Scientist: The surface this nanobody covers on the zebrafish UPF0538 protein C2orf76 homolog combines a helical stretch, carrying lysines and nonpolar side chains, with an acidic patch and nearby loops.

The target sequence is: MMCDRAVLTVRLVRSFEHRNFKPLVFKDVNLDQTVDEFISFVKQDISVRAGLPPPFRKFDYDTLKIIHQAHGAKTNELVMSLEDDEKLILREGCRLRACGVANETELAFFKMTDYIKFKADPHSEW

The starting nanobody is: QVQLVESGGGLVQAGGSLRLSCAASGFTVSRNLMGWYRQAPGKQRELVAAIDFNGNPAYADFVEGRFTISRGNAKNTVYLQMNSLSVEDTAVYYCATFTFYPGGRVDTYWGQGTQVTVSS

The two are predicted to dock like this:
């Protein structure tokens, strides 16, 4: 059986507070791979990708979350809700398809501790 | 009605330890973002530690490995184990939880706080 191949956009979030993000497009993604395998793949790509600014290259991204309101959004605009983490954060050990990832899904890729701190800041707005 | 009740504060000598508890009612701690905050006199309230729905912790830089946030599933309680305390840790400690809405609005719910005093 052929694996379903997908095009995914991964938006690197260097800083939530300053909205420093960079979209990357990945083609021919196997949706039956695990979240851990995809994270490893993306991190390897980041390490060698031409044209990626240094602050985005040397950062310890560890968490993927589905971005729901990407349609109609500008490519440089991060459109990520702070609600529904339980449903939208891709869980370790889960396969991409089983976590709700499909063709043309947009994902935010960030450091979980930065995200938790951002959400826990009483003055945060998104 | 969301309620958060902190306990476990008190007077402790520098180098000592305290364990704070935050008993929650009106919601389930394991399904929400929970945070510990502190406020020293004349200073702004600041994040100490937070734990997300999945049990992932995050700590402010000043914690430097000295504190551990955790939760008790059966007791609907969040804990802050504080070790190697110093005078700079003296503050009122608050527990908090949040409701996040579409469009970026956030409702924050605070406990009454528990005093931690570290003597030299």
């Amino acid at each position: 059986m052929m694996c379903d191949r997908a095009v995914l956009t991964v938006r690197l979030v260097r800083s939530f507070e300053h909205r420093n993000f960079k979209p990357l497009v990945f083609k021919d993604v196997n949706l039956d791979q695990t979240v851990d395998e995809f994270i490893s793949f993306v991190k390897q790509d980041i390490s060698v990708r031409a044209g990626l600014p240094p602050p985005f290259r040397k950062f310890d991204y560890d968490t993927l979350k589905i971005i729901h309101q990407a349609h109609g959004a500008k490519t440089n605009e991060l459109v990520m809700s702070l609600e529904d983490d339980e449903k939208l954060i891709l869980r370790e050990g889960c396969r991409l398809r089983a976590c709700g990832v499909a063709n043309e899904t947009e994902l935010a890729f960030f450091k979980m501790t930065d995200y938790i701190k951002f959400k826990a800041d009483p003055h945060s707005e998104w | 009605q969301v309620q958060l009740v902190e306990s476990g504060g008190g007077l402790v000598q520098a180098g000592g330890s305290l364990r704070l508890s935050c008993a929650a009612s009106g919601f389930t701690v394991s399904r929400n973002l929970m945070g510990w905050y502190r406020q020293a006199p004349g200073k702004q309230r600041e994040l100490v530690a937070a734990i997300d729905f999945n049990g992932n912790p995050a700590y402010a830089d000043f914690v430097e490995g000295r504190f551990t946030i955790s939760r008790g599933n059966a007791k609907n309680t969040v804990y802050l184990q504080m070790n190697s305390l110093s005078v700079e840790d003296t503050a009122v400690y608050y527990c908090a939880t949040f409701t996040f809405y579409p469009g970026g609005r956030v409702d924050t719910y605070w406990g009454q706080g528990t005093q931690v005093t570290v003597s030299s």

How does it sit, numbering each chain sequentially rather than by an antibody scheme?

Colleague: All structures and outcomes here are model predictions, so experiments might show something different. The binder's framework residues Y37, L47 and D61 meet target K117 and A120 in the helical stretch. CDR2 extends from there to target D85 and E86, while CDR3 reaches target L82, E83, K119 and A120. Each design is made from, and compared with, the best so far, which we call the template.

Scientist: What does P102N do in CDR3?

Colleague: The calculation strongly disfavors it. The proline rests against target E83, whereas the asparagine design cannot be placed reliably on the target. Proline restricts the backbone, so it may help shape this loop.

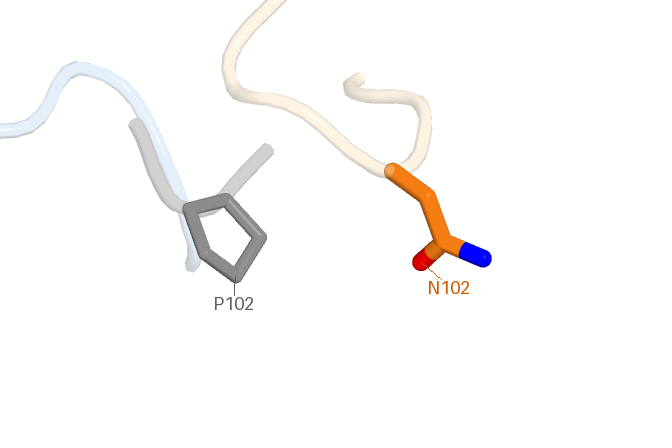
P102N, with the old binder laid onto the new pose and no target residue near enough to draw; close-ups show old side chains in gray, new ones in orange and target residues in blue. These views use one predicted model apiece and draw its polar contacts as dashes; the text follows the consensus of the predictions, so the two can differ.

Scientist: And F53S, in CDR2?

Colleague: That is favored and becomes the template. The phenylalanine lies against target D85, E86 and I89, while serine only grazes E86. Elsewhere, binder R45 gains a backbone hydrogen bond to target H123. A small polar group probably suits this spot because it leaves the carboxylates more open to water than a ring does.

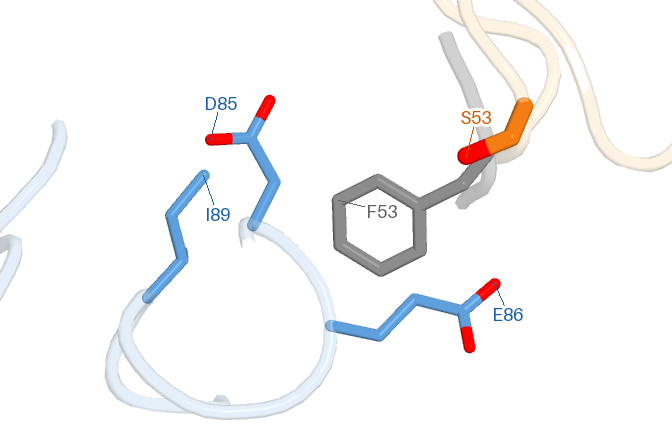
F53S beside target D85, E86 and I89.

Scientist: How does L33V fare in CDR1?

Colleague: It is disfavored. Valine still meets target K119 and A120, and binder F98 gains target P122. However, binder Y37 loses target P122, binder P102 loses target E83, and the binder's R45 hydrogen bond goes. The shorter side chain may change how the nanobody settles.

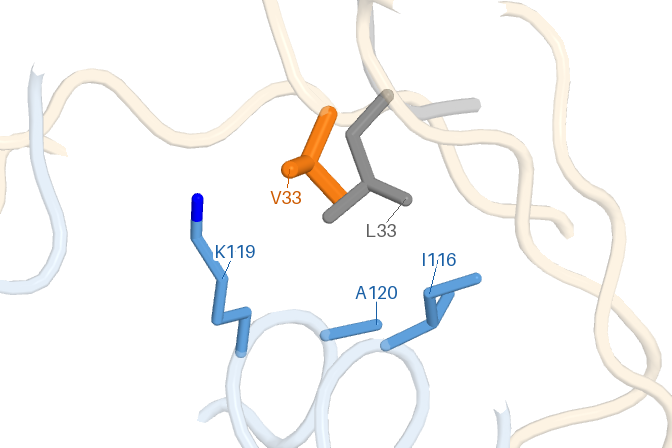
L33V beside target I116, K119 and A120.

Scientist: What about N56F/G104D/R105P?

Colleague: The calculation disfavors it heavily. In CDR2, F56 turns a glancing contact with target M112 and I116 into fuller packing, while neither CDR3 position holds the target before or after. Binder Y101 gains a backbone hydrogen bond to target H71, but binder F100 loses target K119, and binder D52 comes near the like-charged target D85. Making CDR3 stiffer and more negative near an acidic patch could be costly, though the mutations cannot be judged separately.

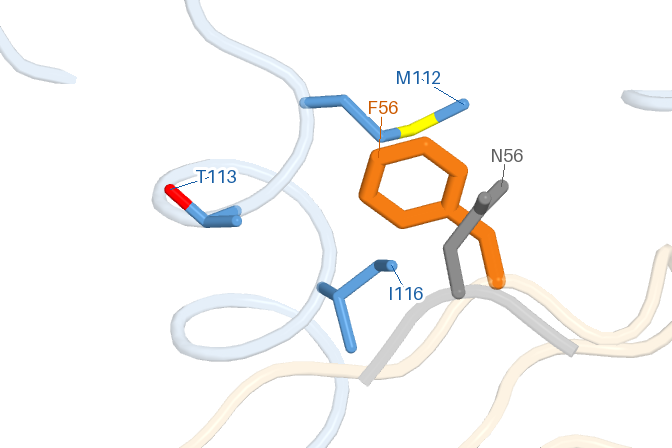
N56F beside target M112, T113 and I116.

Scientist: And L33F/P57T/V106I?

Colleague: This design is disfavored. F33 adds target I116 to the leucine's contacts, T57 in CDR2 keeps only a light touch on target T113, and I106 in CDR3 newly reaches target P122. Meanwhile, binder Y37 and W110 both lose that proline, and binder R45 loses its hydrogen bond. The new packing may simply displace older packing.

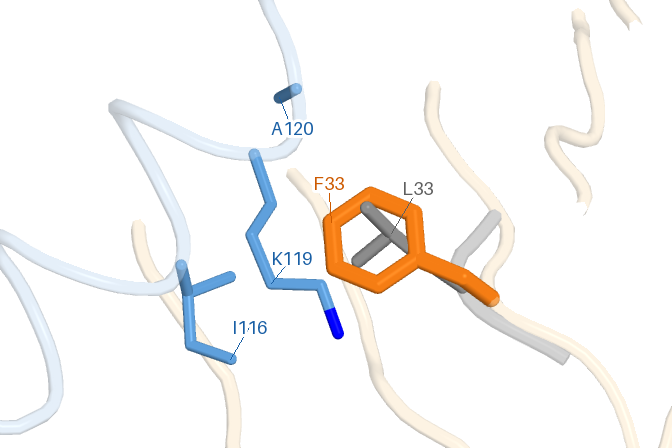
L33F beside target I116, K119 and A120.

Scientist: What happens with G104L/V106L?

Colleague: It is disfavored by a wide margin. Neither CDR3 residue has a steady target contact in the template, and the design has no dependable pose, so contacts don't explain it. The loop may need glycine's flexibility or have little room for added bulk.

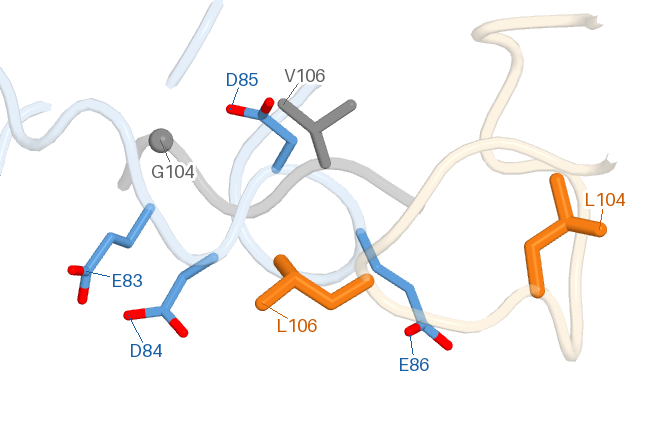
G104L/V106L with target E83, D84, D85 and E86, the old binder laid onto the new pose.

Scientist: How about S53H/A58Q/F98I?

Colleague: Strongly disfavored, with the placement left uncertain. In the template, S53 brushes target E86, A58 in CDR2 fits against target T113, I116 and K117, and F98 in CDR3 covers target A120. Glutamine may be too large for the alanine's space, but any of the three could contribute.

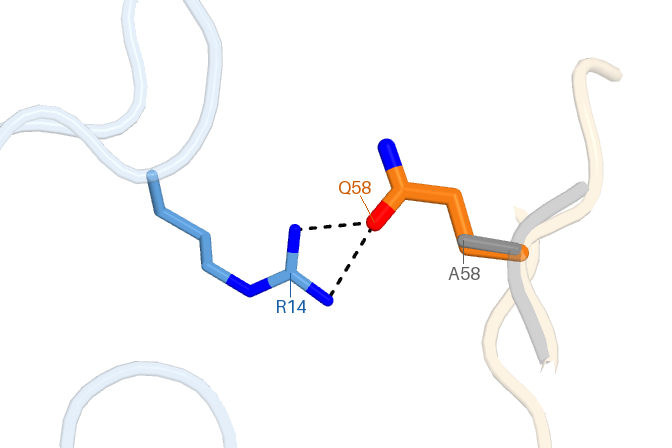
A58Q with target R14, the old binder laid onto the new pose.

Scientist: What does L33F/N54L/P102R give?

Colleague: It is slightly favored, so all three enter the template. F33 again adds target I116. In CDR2, L54 lies against target D85 and E86, where asparagine has no steady contact. R102 keeps the proline's contact with target E83, and its positive charge plausibly suits that patch, although no salt bridge appears. Proline is therefore replaceable in this combination. Some costs may offset the gains: binder D52 approaches target D85, binder W110 leaves target P122, and binder R45 loses its hydrogen bond.

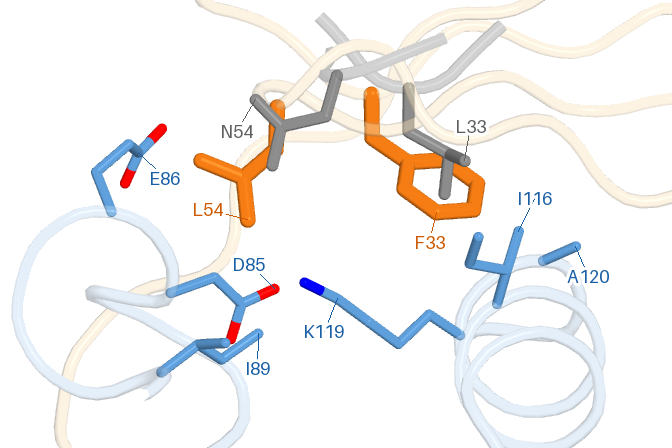
L33F and N54L with target D85, E86, I89, I116, K119 and A120.

Scientist: And V106I by itself?

Colleague: The calculation strongly disfavors it. In this template the valine touches target P122, yet with one more carbon no reliable pose emerges. Crowding is conceivable, but the contacts don't account for so large an effect.

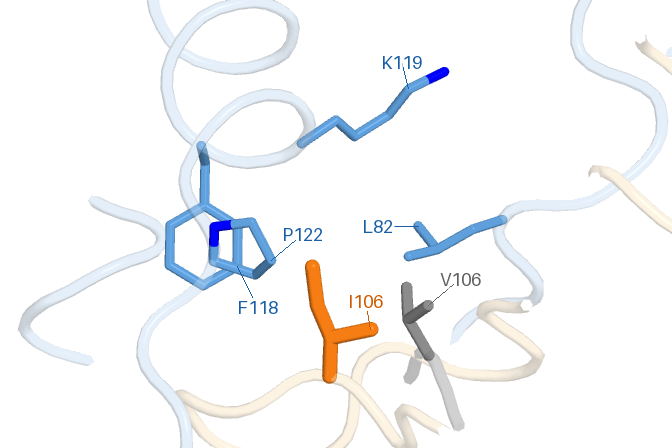
V106I with target L82, F118, K119 and P122, the old binder laid onto the new pose.

Scientist: What about F98M/R102S?

Colleague: That pair is heavily disfavored. The template's F98 lies against target A120 and P122, and its R102 against target E83, while the new design has no trustworthy placement. Serine lacks arginine's reach and charge, and methionine is more flexible than a ring, so two CDR3 contacts may loosen together.

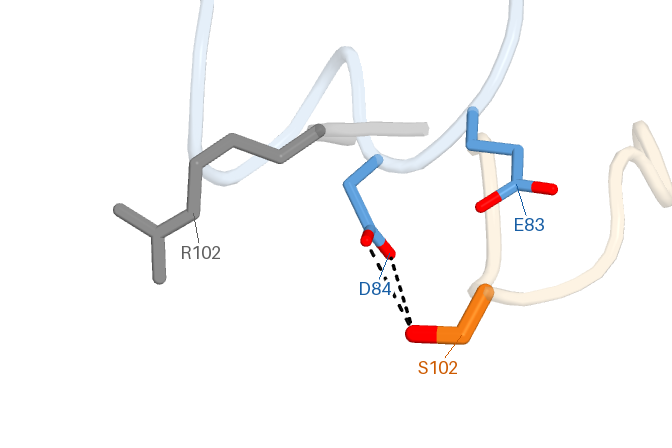
R102S with target E83 and D84, the old binder laid onto the new pose.

Scientist: How does L54Q/R102P compare?

Colleague: It comes out disfavored. Q54 keeps target E86 but loses D85, and the restored proline only skims target E83. Binder R31 gains a salt bridge to target E86, and binder D52 moves away from target D85, but binder S53 loses a hydrogen bond to target E86 and binder N56 leaves target M112. This suggests that leucine, arginine or both help the template, and that a new salt bridge need not repay lost contacts.

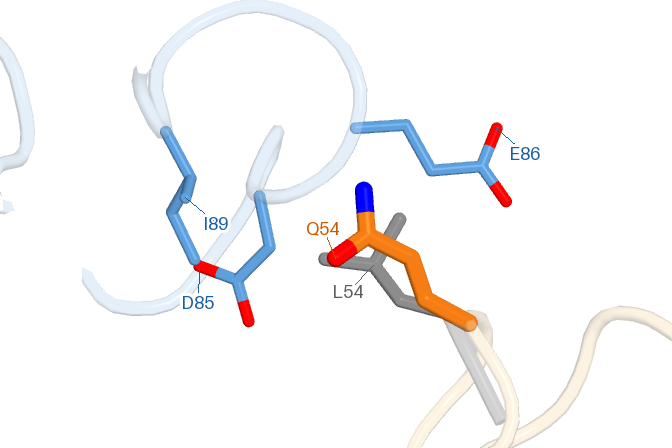
L54Q beside target D85, E86 and I89.

Scientist: And D52W/S53R/F100D?

Colleague: It is sharply disfavored, and no pose is convincing. The template's D52 touches target I116, its S53 hydrogen-bonds to target E86, and its F100 spans target L82, E83 and K119. Aspartate would replace that CDR3 ring with a negative charge near a glutamate, and two bulky residues may crowd CDR2.

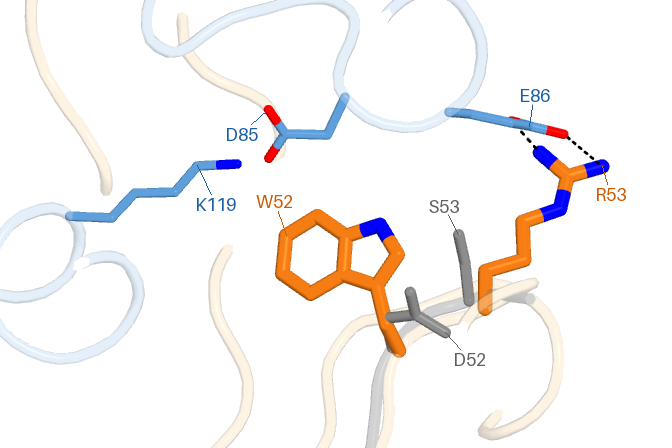
D52W and S53R with target D85, E86 and K119, the old binder laid onto the new pose.

Scientist: What comes of F100V/Y101N/G103D?

Colleague: The calculation disfavors it greatly and gives no secure placement. In the template, Y101 just brushes target E83 and G103 has no steady contact, so losing the broad packing of binder F100 is a plausible cause. Replacing a loop glycine with an acid could matter too.

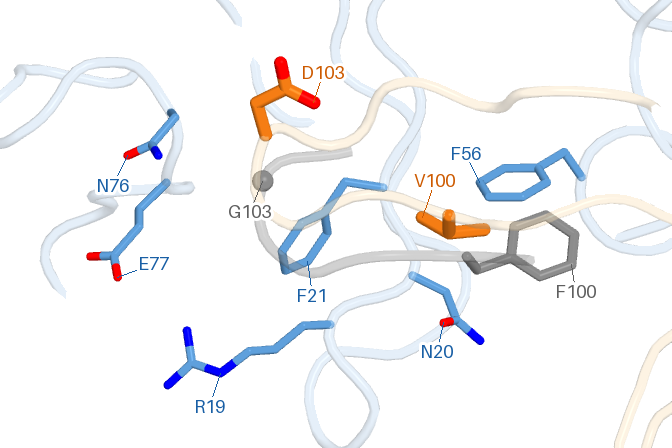
F100V and G103D with target R19, N20, F21, F56, N76 and E77, the old binder laid onto the new pose.

Scientist: How about D52L/Y59W/R102K?

Colleague: This one is also strongly disfavored, without a reliable pose. Leucine would remove the like-charge pairing with target D85, and lysine would keep a positive charge near target E83. Binder Y59, in CDR2, has a backbone hydrogen bond to target K117, which tryptophan could in principle retain. The old contacts offer no clear explanation.

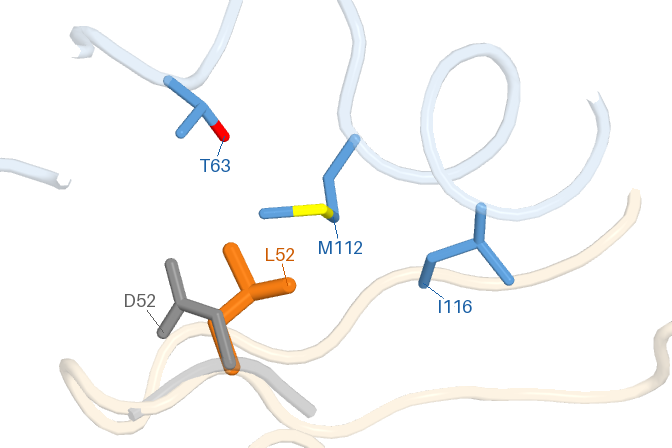
D52L with target T63, M112 and I116, the old binder laid onto the new pose.

Scientist: And F98K/V106I?

Colleague: The calculation favors it, and it becomes the template. K98 keeps the phenylalanine's contact with target A120 but gives up target P122, which I106 touches just as valine does. Binder S53 loses its hydrogen bond to target E86. Since V106I alone is strongly disfavored on the same template, F98K makes the difference when isoleucine is present. Perhaps a slender lysine leaves room that the ring does not, though its effect alongside valine is unknown.

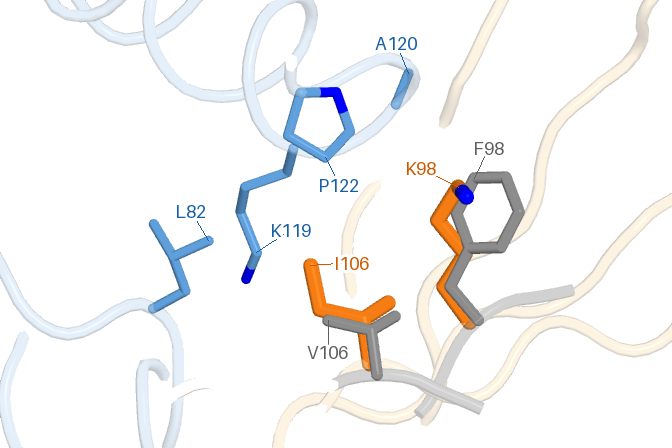
F98K/V106I with target L82, K119, A120 and P122.

Scientist: Which design is best overall?

Colleague: The one carrying L33F/F53S/N54L/F98K/P102R/V106I. It is strongly favored over the start, and its interface is predicted with confidence.

Its sequence is: QVQLVESGGGLVQAGGSLRLSCAASGFTVSRNFMGWYRQAPGKQRELVAAIDSLGNPAYADFVEGRFTISRGNAKNTVYLQMNSLSVEDTAVYYCATKTFYRGGRIDTYWGQGTQVTVSS

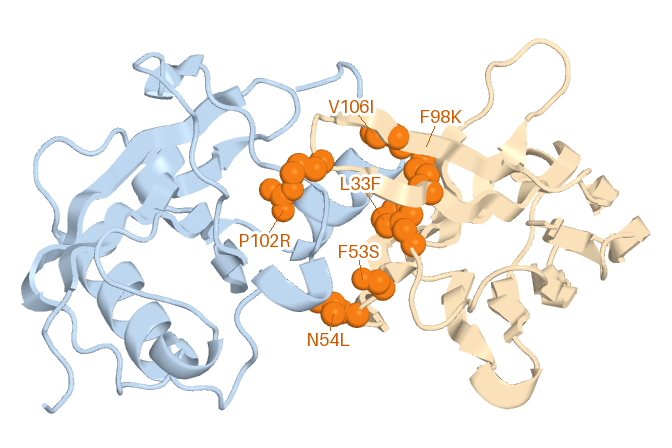
The whole final complex, with the target pale blue, the binder pale orange and side chains that differ from the start as orange spheres.

Scientist: So what does this target want from a binder?

Colleague: The predictions favor close packing along the helical stretch. Binder F33, Y37, L47 and K98 surround target A120, a small binder A58 fits against target T113 and I116, and binder N56 meets target M112. Polar links complete it: binder Y37 hydrogen-bonds to the backbone of target A120, and target K117 takes a salt bridge from binder D61 and a backbone hydrogen bond from binder Y59.

At the acidic patch, they favor a small polar residue at binder position 53, and leucine at 54 in combination with arginine at 102. The aromatic binder F100 links target L82 and E83 to K119. Binder positions 98 and 106 are best chosen as a pair, with isoleucine on target P122 favored beside lysine but disfavored beside phenylalanine.

The predictions argue against valine at binder position 33, phenylalanine at 53 and asparagine at 102. Less certainly, because those mutations come in groups, they also argue against enlarging binder A58, removing the ring of binder F100, replacing the CDR3 glycines or adding acids to that loop.